# A nanobody against a MarR family regulator

The target, a MarR family transcriptional regulator from Actinomycetes: MTTPRPNLGLLISLANVRTFSAATTALSEHGMTPRGYSVLELLQSGPRSQRDLAHLLQLDPSRIVALVDQLENADLVERRPHPDDRRIRQVETTPAGEAAYTVAREATESTLDAALHALSPRERETLAGLLERIVRPVEQA

The starting nanobody: QVQLVESGGGLVQAGGSLRLSCAASGSILRVLKVGWYRQAPGKQRELVAAIILDVKIYYADSVKGRFTLSRDNAKNTVYLQMNSLKPEDTAVYYCNVAKNRRYWGQGTQVTVSS

A model of the two together, with the target as the first chain:
Amino acid sequence: MTTPRPNLGLLISLANVRTFSAATTALSEHGMTPRGYSVLELLQSGPRSQRDLAHLLQLDPSRIVALVDQLENADLVERRPHPDDRRIRQVETTPAGEAAYTVAREATESTLDAALHALSPRERETLAGLLERIVRPVEQA
Amino acid sequence: QVQLVESGGGLVQAGGSLRLSCAASGSILRVLKVGWYRQAPGKQRELVAAIILDVKIYYADSVKGRFTLSRDNAKNTVYLQMNSLKPEDTAVYYCNVAKNRRYWGQGTQVTVSS
């Protein structure tokens, strides 16, 4: 018996296309991009360096700087020196950024639910855990 | 390319009212934020009121209940109705649009005398 191995790279890419398209459409009605929303989401657990954000989003330094600049220009985030190492710039949300995150999350939730309709709630929890392990930062340095 | 033109500033007695207008050369929809900042002498520019992601209206605590932000999408214009003005509201008020970059108006002076 020969069962082809699933091409996980292709499947992840196709799943991303489907969910990304839905999210892009929902967010564009509010002037937000998926990358901008992802930054706000990543900051929900606390401040992060631009290096961490670039790593998590798979963006080079110039692109993460531009993305954070856009959000900072809207006062949705701010840059501050890291308390333990002032050479590191921490990015954190502002009150306006928290408001923006709430709007963006609501706009995407129903469209994401539709894109994932084939998965039960338990399967979505399992998928989230698996994806989190893939995207969790490797120990820094 | 968004050009912003403010109007409606001036001198007013404490307790009085002013209505600021900001006319934009392009659409003020589908932007990250559109609203008003102010900068008093010797102070940093601060966000006063804004429409965030087209739906959420934010007000600084110092102006809640006294200022009302509104817009006319057909005219691409944002208004700041300022009631019960206090001397500490004295500042240059700037219209701002945050889209792909930050766009600013020239500012309009509001002076509240006691």

## The site

Residues are numbered sequentially along each chain, with no antibody numbering scheme. The site on the target comprises a helix end and loop from Leu27 to Met32, a second such stretch from Gln70 to Leu76, and a helix face displaying Ala96, Ala99, Ala100, Val103 and Ala104. At the start, the binder's CDR1 touches the first two, CDR2 lies between His30 and the helix face, and CDR3 meets the second stretch.

All structures and outcomes here come from computation, and no affinity has been measured. Each round mutates the incumbent, the best design so far, and is judged against it.

## CDR1 and CDR2

Round 1 tries L32I/I52F, which is expected to reduce affinity sharply. In the incumbent, CDR1's Leu32 rests against the target's Met32, Gln70 and Ala74, while CDR2's Ile52 covers target Ala96 and Ala100. The variant has no reliable pose. Both mutations keep hydrophobic character but alter shape, so poor fit is a plausible cause.

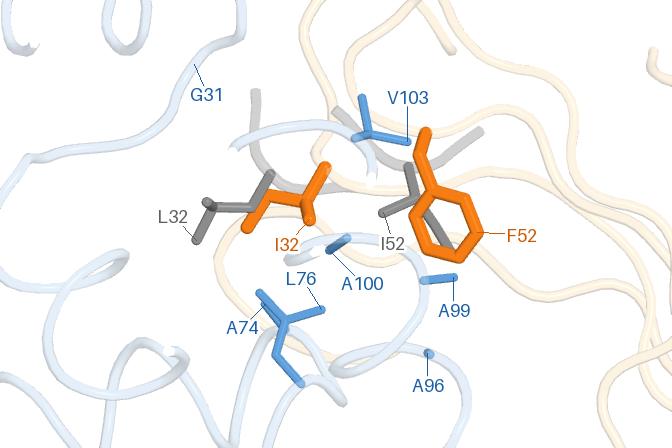
L32I/I52F near target Ala74, Leu76, Ala96 and Ala100, with old side chains gray, new ones orange and target residues blue. Throughout, dashed lines are the polar contacts of just the one model drawn; a bond that most other predictions lack is treated as absent in the text.

Round 2 makes L32I alone, and it comes out behind in the prediction. Isoleucine branches closer to the backbone than leucine and may not reproduce the fit against target Met32, Gln70 and Ala74, though the pose is too uncertain to tell. The penalty is smaller than in round 1, suggesting that I52F adds a cost in that setting.

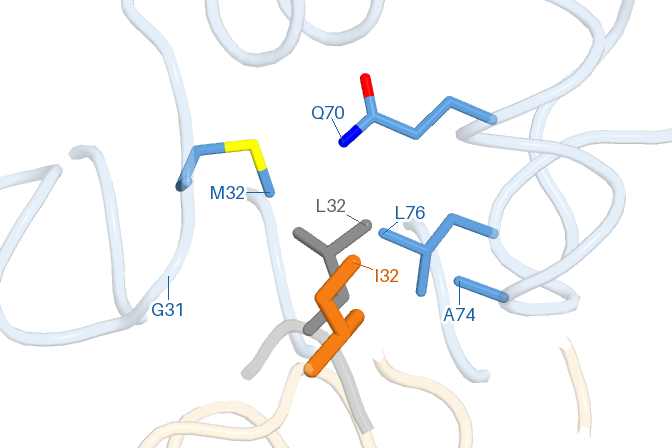
L32I beside target Met32, Gln70 and Ala74.

In round 3, L32A/K56R/A98P is predicted to destabilize the complex severely. The mutations shorten the binder's Leu32, replace the CDR2 lysine lying on target Ala99, and put a rigid proline where CDR3 meets target Ala74. Lost packing or a constrained loop could be responsible, but no dependable pose emerges.

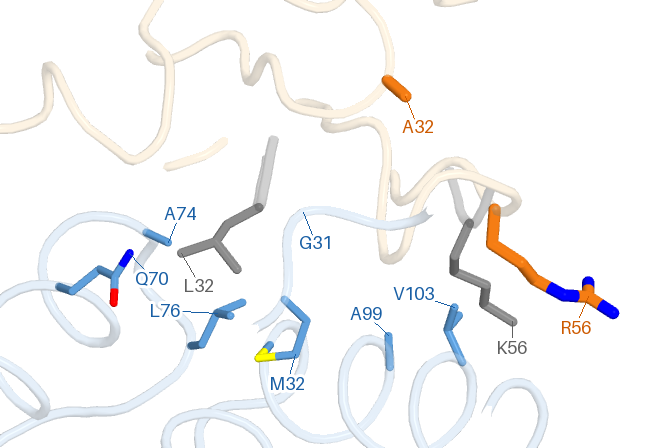
L32A and K56R laid onto the incumbent's pose, near target Met32, Ala74 and Ala99.

Round 4 combines L32I/K33A/V55L and is expected to enhance affinity greatly. The pose shifts. Binder Ile32 now forms a backbone-to-backbone hydrogen bond with target His30 and sits against Gly31 and Met32. Binder Ala33 gives up the lysine's contact with target Ala74, and Leu55 keeps target Val103 while leaving His30.

Elsewhere, binder Ile52 moves from target Ala96 toward Ala99 and Val103, framework Leu47 picks up Ala96, and binder Leu53 leaves target Met32 and Ala100. Since L32I alone is unfavorable, its companions may allow a seating that suits it. All three mutations enter the new incumbent.

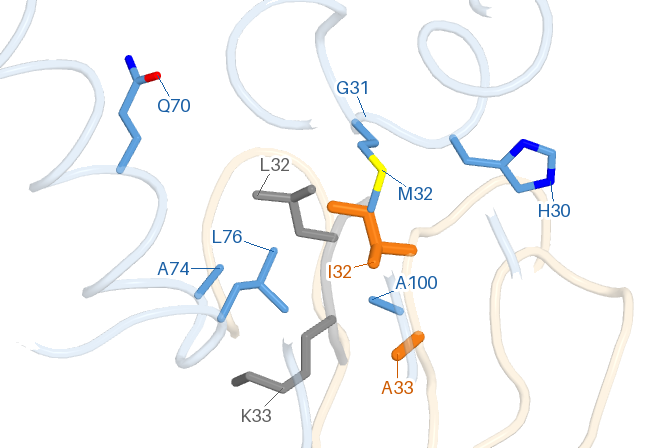
L32I and K33A with target His30, Gly31, Met32 and Ala74.

## CDR3 and its neighbors at the Asn73–Asp75 edge

Round 5, I52F/N100D/R102H, falls far behind in the prediction. The incumbent's Ile52 covers target Ala99, Ala100 and Val103, and its Asn100 has no lasting contact. Its Arg102 hydrogen-bonds to the backbone of target Ala74 and lies against Asp75. A shorter histidine may miss that bond, but the variant cannot be placed reliably and the causes remain entangled.

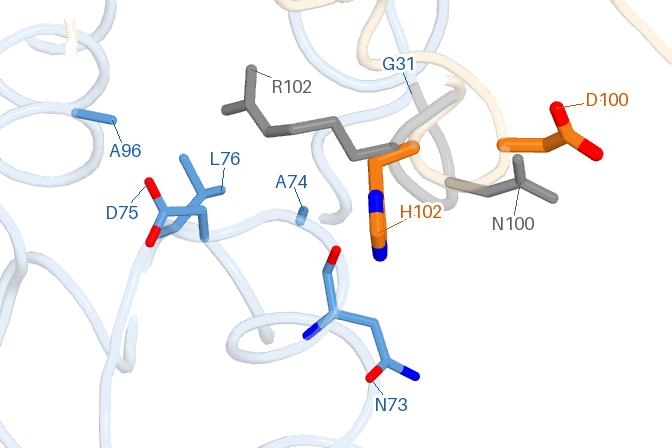
R102H and N100D overlaid on the incumbent's pose, near target Asn73, Ala74 and Asp75.

Round 6 introduces R102T, which is predicted to stabilize the complex. The arginine's bond to target Ala74 gives way to hydrogen bonding with the backbone of Asn73, including a backbone-to-backbone link, while contact with Ala74 and Asp75 persists. A compact polar side chain may let CDR3 settle closer to this edge. Thr102 is carried forward.

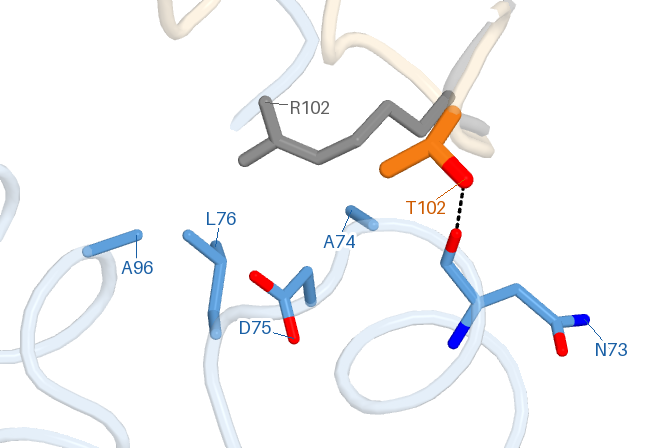
R102T against target Asn73, Ala74 and Asp75.

For round 7, D54L/R101M, the expected result is a large reduction in affinity. CDR2's Asp54 hydrogen-bonds to target His30, and CDR3's Arg101 leans on target Asn73. Both charged residues become hydrophobic, and no trustworthy pose results. Leucine cannot make the aspartate's side-chain bond, a reasonable suspect, although neither mutation is tested alone.

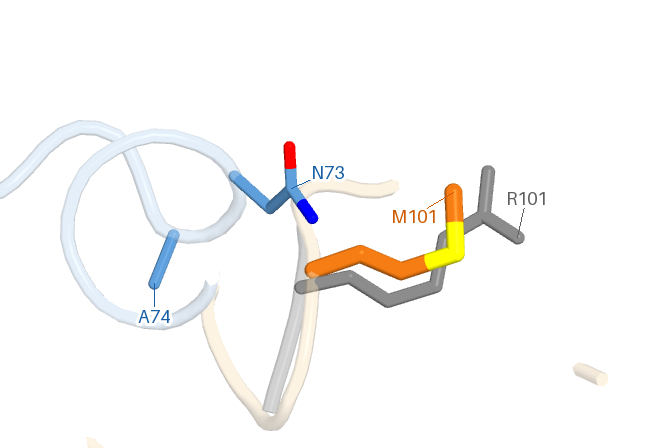
R101M beside target Asn73 and Ala74.

Round 8 brings I32N/K56H/R101G, and the prediction puts it far behind. The incumbent's Ile32 nestles among target Gly31, Met32 and Leu76, a poor setting for a polar amide. Its Lys56 touches target Val103 and forms a salt bridge with Glu106, which a mostly neutral histidine is unlikely to keep. Glycine removes the side chain facing target Asn73. With the pose unresolved, any of these could matter.

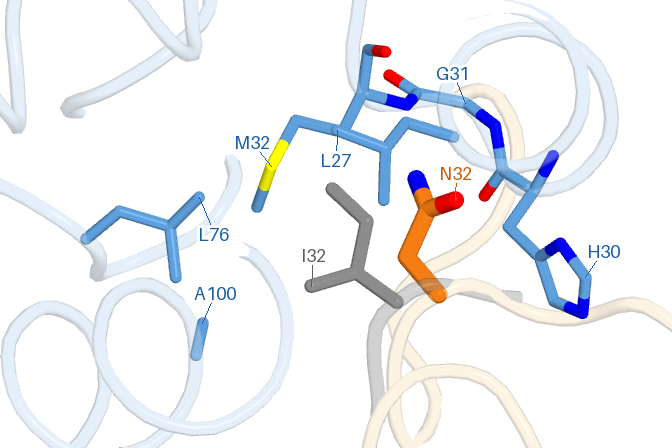
I32N placed on the incumbent's pose, among target His30, Gly31, Met32 and Leu76.

## The alanine-rich helix face

Round 9 tests I52Q, which is predicted to destabilize the complex strongly. Binder Ile52 covers target Ala99, Ala100 and Val103, whose side chains offer no hydrogen-bonding partners. Glutamine yields no credible pose, probably because burying its amide there would cost hydration with little in return.

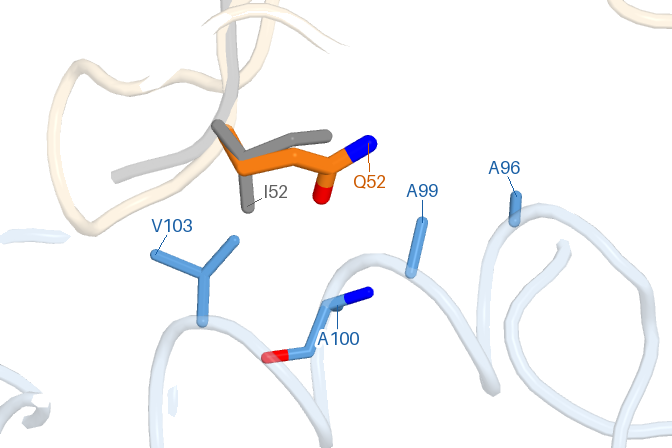
I52Q laid onto the incumbent's pose, facing target Ala99, Ala100 and Val103.

A steep drop in affinity is expected from round 10, Y58P/A98E/R101S. Binder Tyr58 lies on target Ala99, Ala98 grazes target Ala74, and Arg101 meets target Asn73. Proline removes the aromatic ring and may distort the strand, while glutamate brings charge toward an edge that carries the target's Asp75. These remain conjectures, since the variant finds no clear placement.

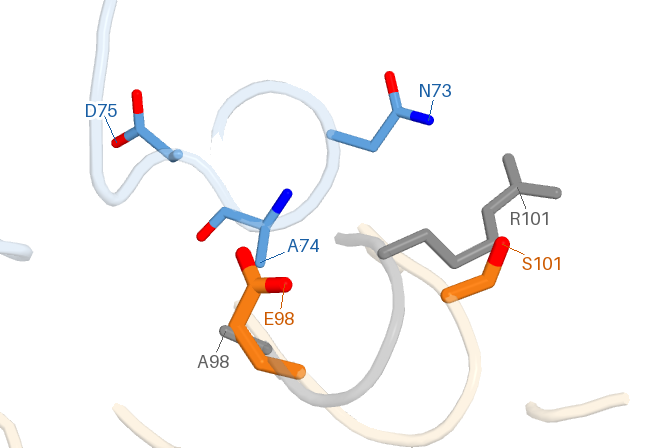
R101S and A98E overlaid on the incumbent's pose, near target Asn73, Ala74 and Asp75.

## Around the target's His30

Round 11 reverts one position with I32L and comes out behind in the prediction. Leucine keeps the backbone bond to target His30 and the packing on Gly31, Met32 and Leu76, even adding packing on His30, so the contacts do not explain the loss. Set beside round 2, this shows that the preferred isomer depends on the rest of the binder.

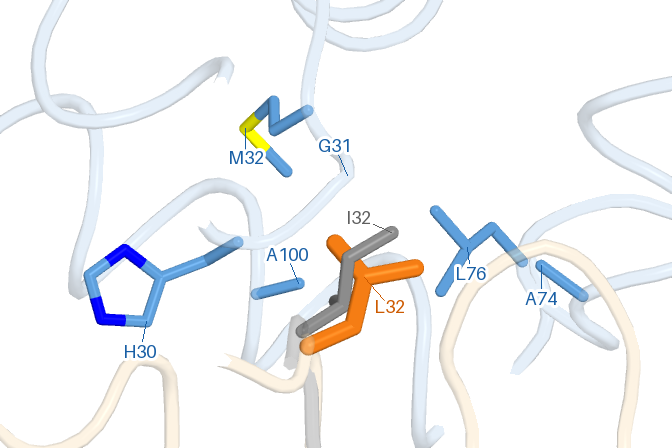
I32L among target His30, Gly31, Met32 and Leu76.

Round 12 makes R30H, leaving predicted affinity essentially unchanged. CDR1's Arg30 forms a salt bridge with target Glu29, whereas histidine only brushes Glu29 and His30. The bridge apparently contributes little, as is common for ion pairs exposed to water. The incumbent keeps its arginine.

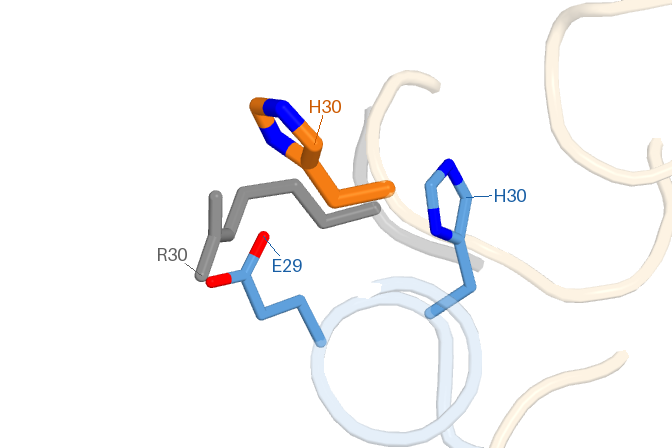
R30H next to target Glu29 and His30.

Round 13, V31I/K99D/T102K, is predicted to destabilize the complex greatly. Binder position 31 only skims target His30, before and after. Binder Lys99 rests on His30, but aspartate leaves it and merely grazes target Gln70 and Ala74. Binder Lys102 keeps the backbone-to-backbone link to target Asn73 and gains a salt bridge with Asp75, yet loses the threonine's additional bond to Asn73 and its packing on Ala74.

Binder Ala98 gains contact with target Ala74, while the Arg30 bridge and Leu53's contact with target Leu27 disappear. The new ion pair evidently cannot offset the combined changes.

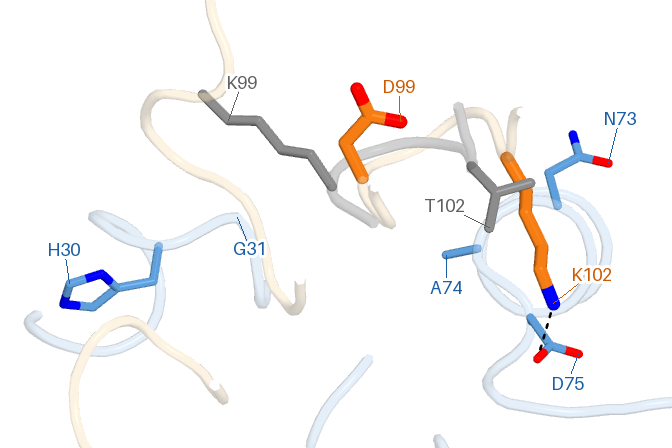
T102K and K99D with target His30, Asn73, Ala74 and Asp75.

With Y58W/K99Q/R101V, round 14 is expected to reduce affinity. Tryptophan preserves the tyrosine's contact with target Ala99. However, binder Gln99 has only a glancing hold on target His30, and Val101 only a faint one on target Asn73. The long lysine and arginine chains may supply useful packing, though neither is isolated here.

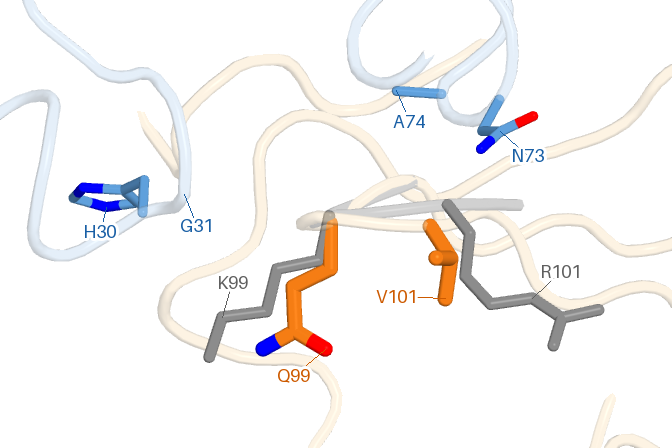
K99Q and R101V near target His30, Gly31, Asn73 and Ala74.

## CDR2 and the target's Val103

Round 15 pairs I32L/L55E and lands far behind in the prediction. Binder Leu32 keeps its backbone bond to target His30 but lacks the isoleucine's contact with Leu76, and Glu55 scarcely reaches target Val103. Binder Leu53 loses target Leu27 and its bond to His30, although framework Tyr37 gains packing on target Asp75. The loss exceeds that of I32L alone, suggesting that a carboxylate is poorly suited beside Val103.

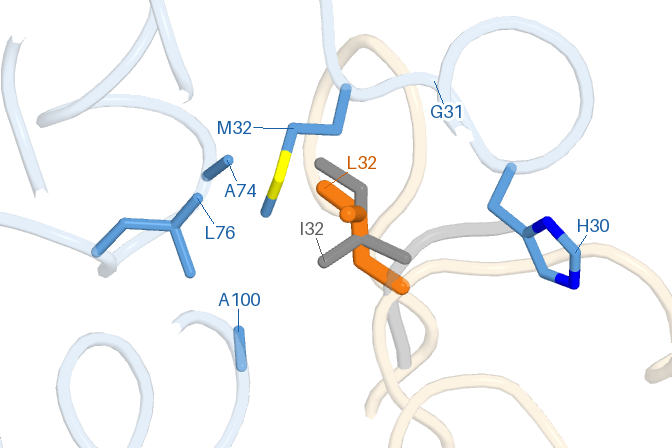
I32L beside target His30, Gly31, Met32 and Leu76.

Round 16 tries L53M, which is predicted to destabilize the complex. Binder Leu53 fits among target Leu27, His30, Val103 and Ala104, with its backbone hydrogen-bonded to His30. Methionine keeps that packing and also reaches target Met32 and Ala100, but the hydrogen bond goes, and binder Ile32 loses Met32. The longer chain may disturb its neighbors more than its extra reach is worth.

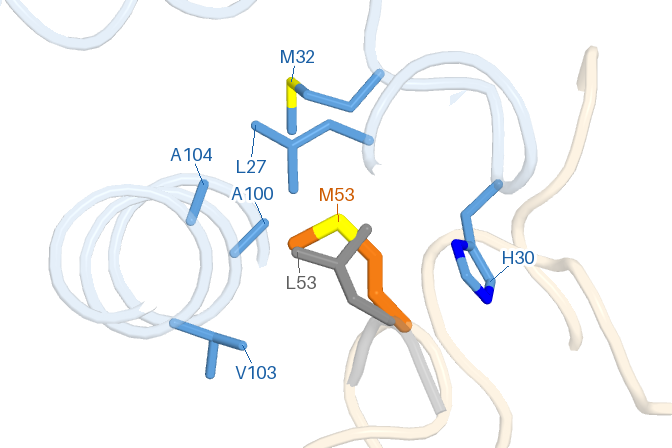
L53M among target Leu27, His30, Met32, Ala100, Val103 and Ala104.

Round 17 makes A33K/I52F and is expected to enhance affinity. Where binder Ala33 has no stable contact, the restored lysine hydrogen-bonds to the backbone of target Ala74 and touches Ala96. Binder Phe52 extends the isoleucine's coverage to Ala96 as well. Binder Tyr37, Ala98 and Thr102 gain packing along the target's Asn73–Asp75 edge, though Thr102 loses its backbone-to-backbone link and Leu53 leaves target Leu27.

A broad ring plausibly suits a face of small side chains, but I52F also appears in the unfavorable rounds 1 and 5, so any benefit may depend on its surroundings. Both mutations are kept, and neither earns the credit alone.

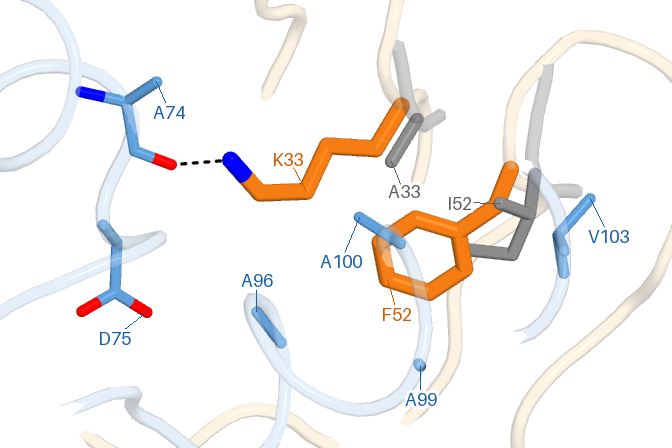
I52F and A33K against target Ala74, Ala96, Ala99, Ala100 and Val103.

## The whole interface

The round 17 design is the best overall. It differs from the start by L32I/I52F/V55L/R102T, has a confidently modelled interface, and comes out far ahead of the starting nanobody in the prediction.

Its sequence: QVQLVESGGGLVQAGGSLRLSCAASGSILRVIKVGWYRQAPGKQRELVAAIFLDLKIYYADSVKGRFTLSRDNAKNTVYLQMNSLKPEDTAVYYCNVAKNRTYWGQGTQVTVSS

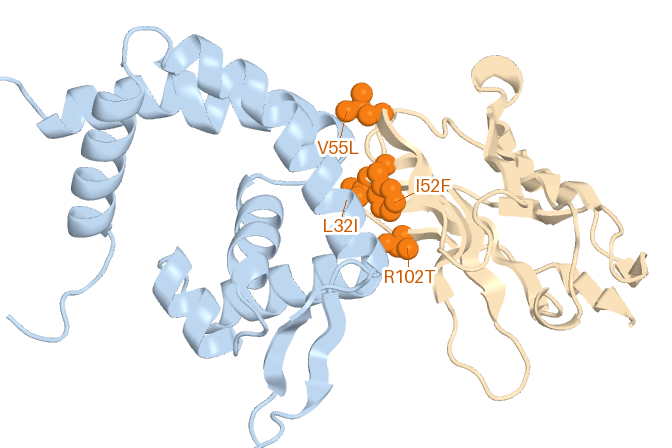
The whole final complex, with the target pale blue, the binder pale orange and side chains that differ from the start as orange spheres.

The predictions favor hydrophobic cover for the target's helix face from Ala96 to Ala104. The binder supplies phenylalanine at 52, alongside Lys33, and leucines at 53 and 55, supported by Leu47 and Tyr58. Around target His30, the favored arrangement has isoleucine at 32 in the shifted pose, backbone hydrogen bonds from positions 32 and 53, a bond from Asp54, and packing from Lys99. At the target's Asn73–Asp75 edge, the predictions favor a compact threonine at 102, with Lys33 and Tyr37 adding hydrogen bonds.

They disfavor glutamine at 52, glutamate at 55, methionine at 53 and, in this pose, leucine at 32. Every variant replacing binder Asp54, Lys99 or Arg101 also falls behind, though always with other mutations present. The salt bridge to target Glu29 looks dispensable, and a new one to Asp75 does not rescue its variant. Close nonpolar fit with intact backbone hydrogen bonding is what these predictions favor most.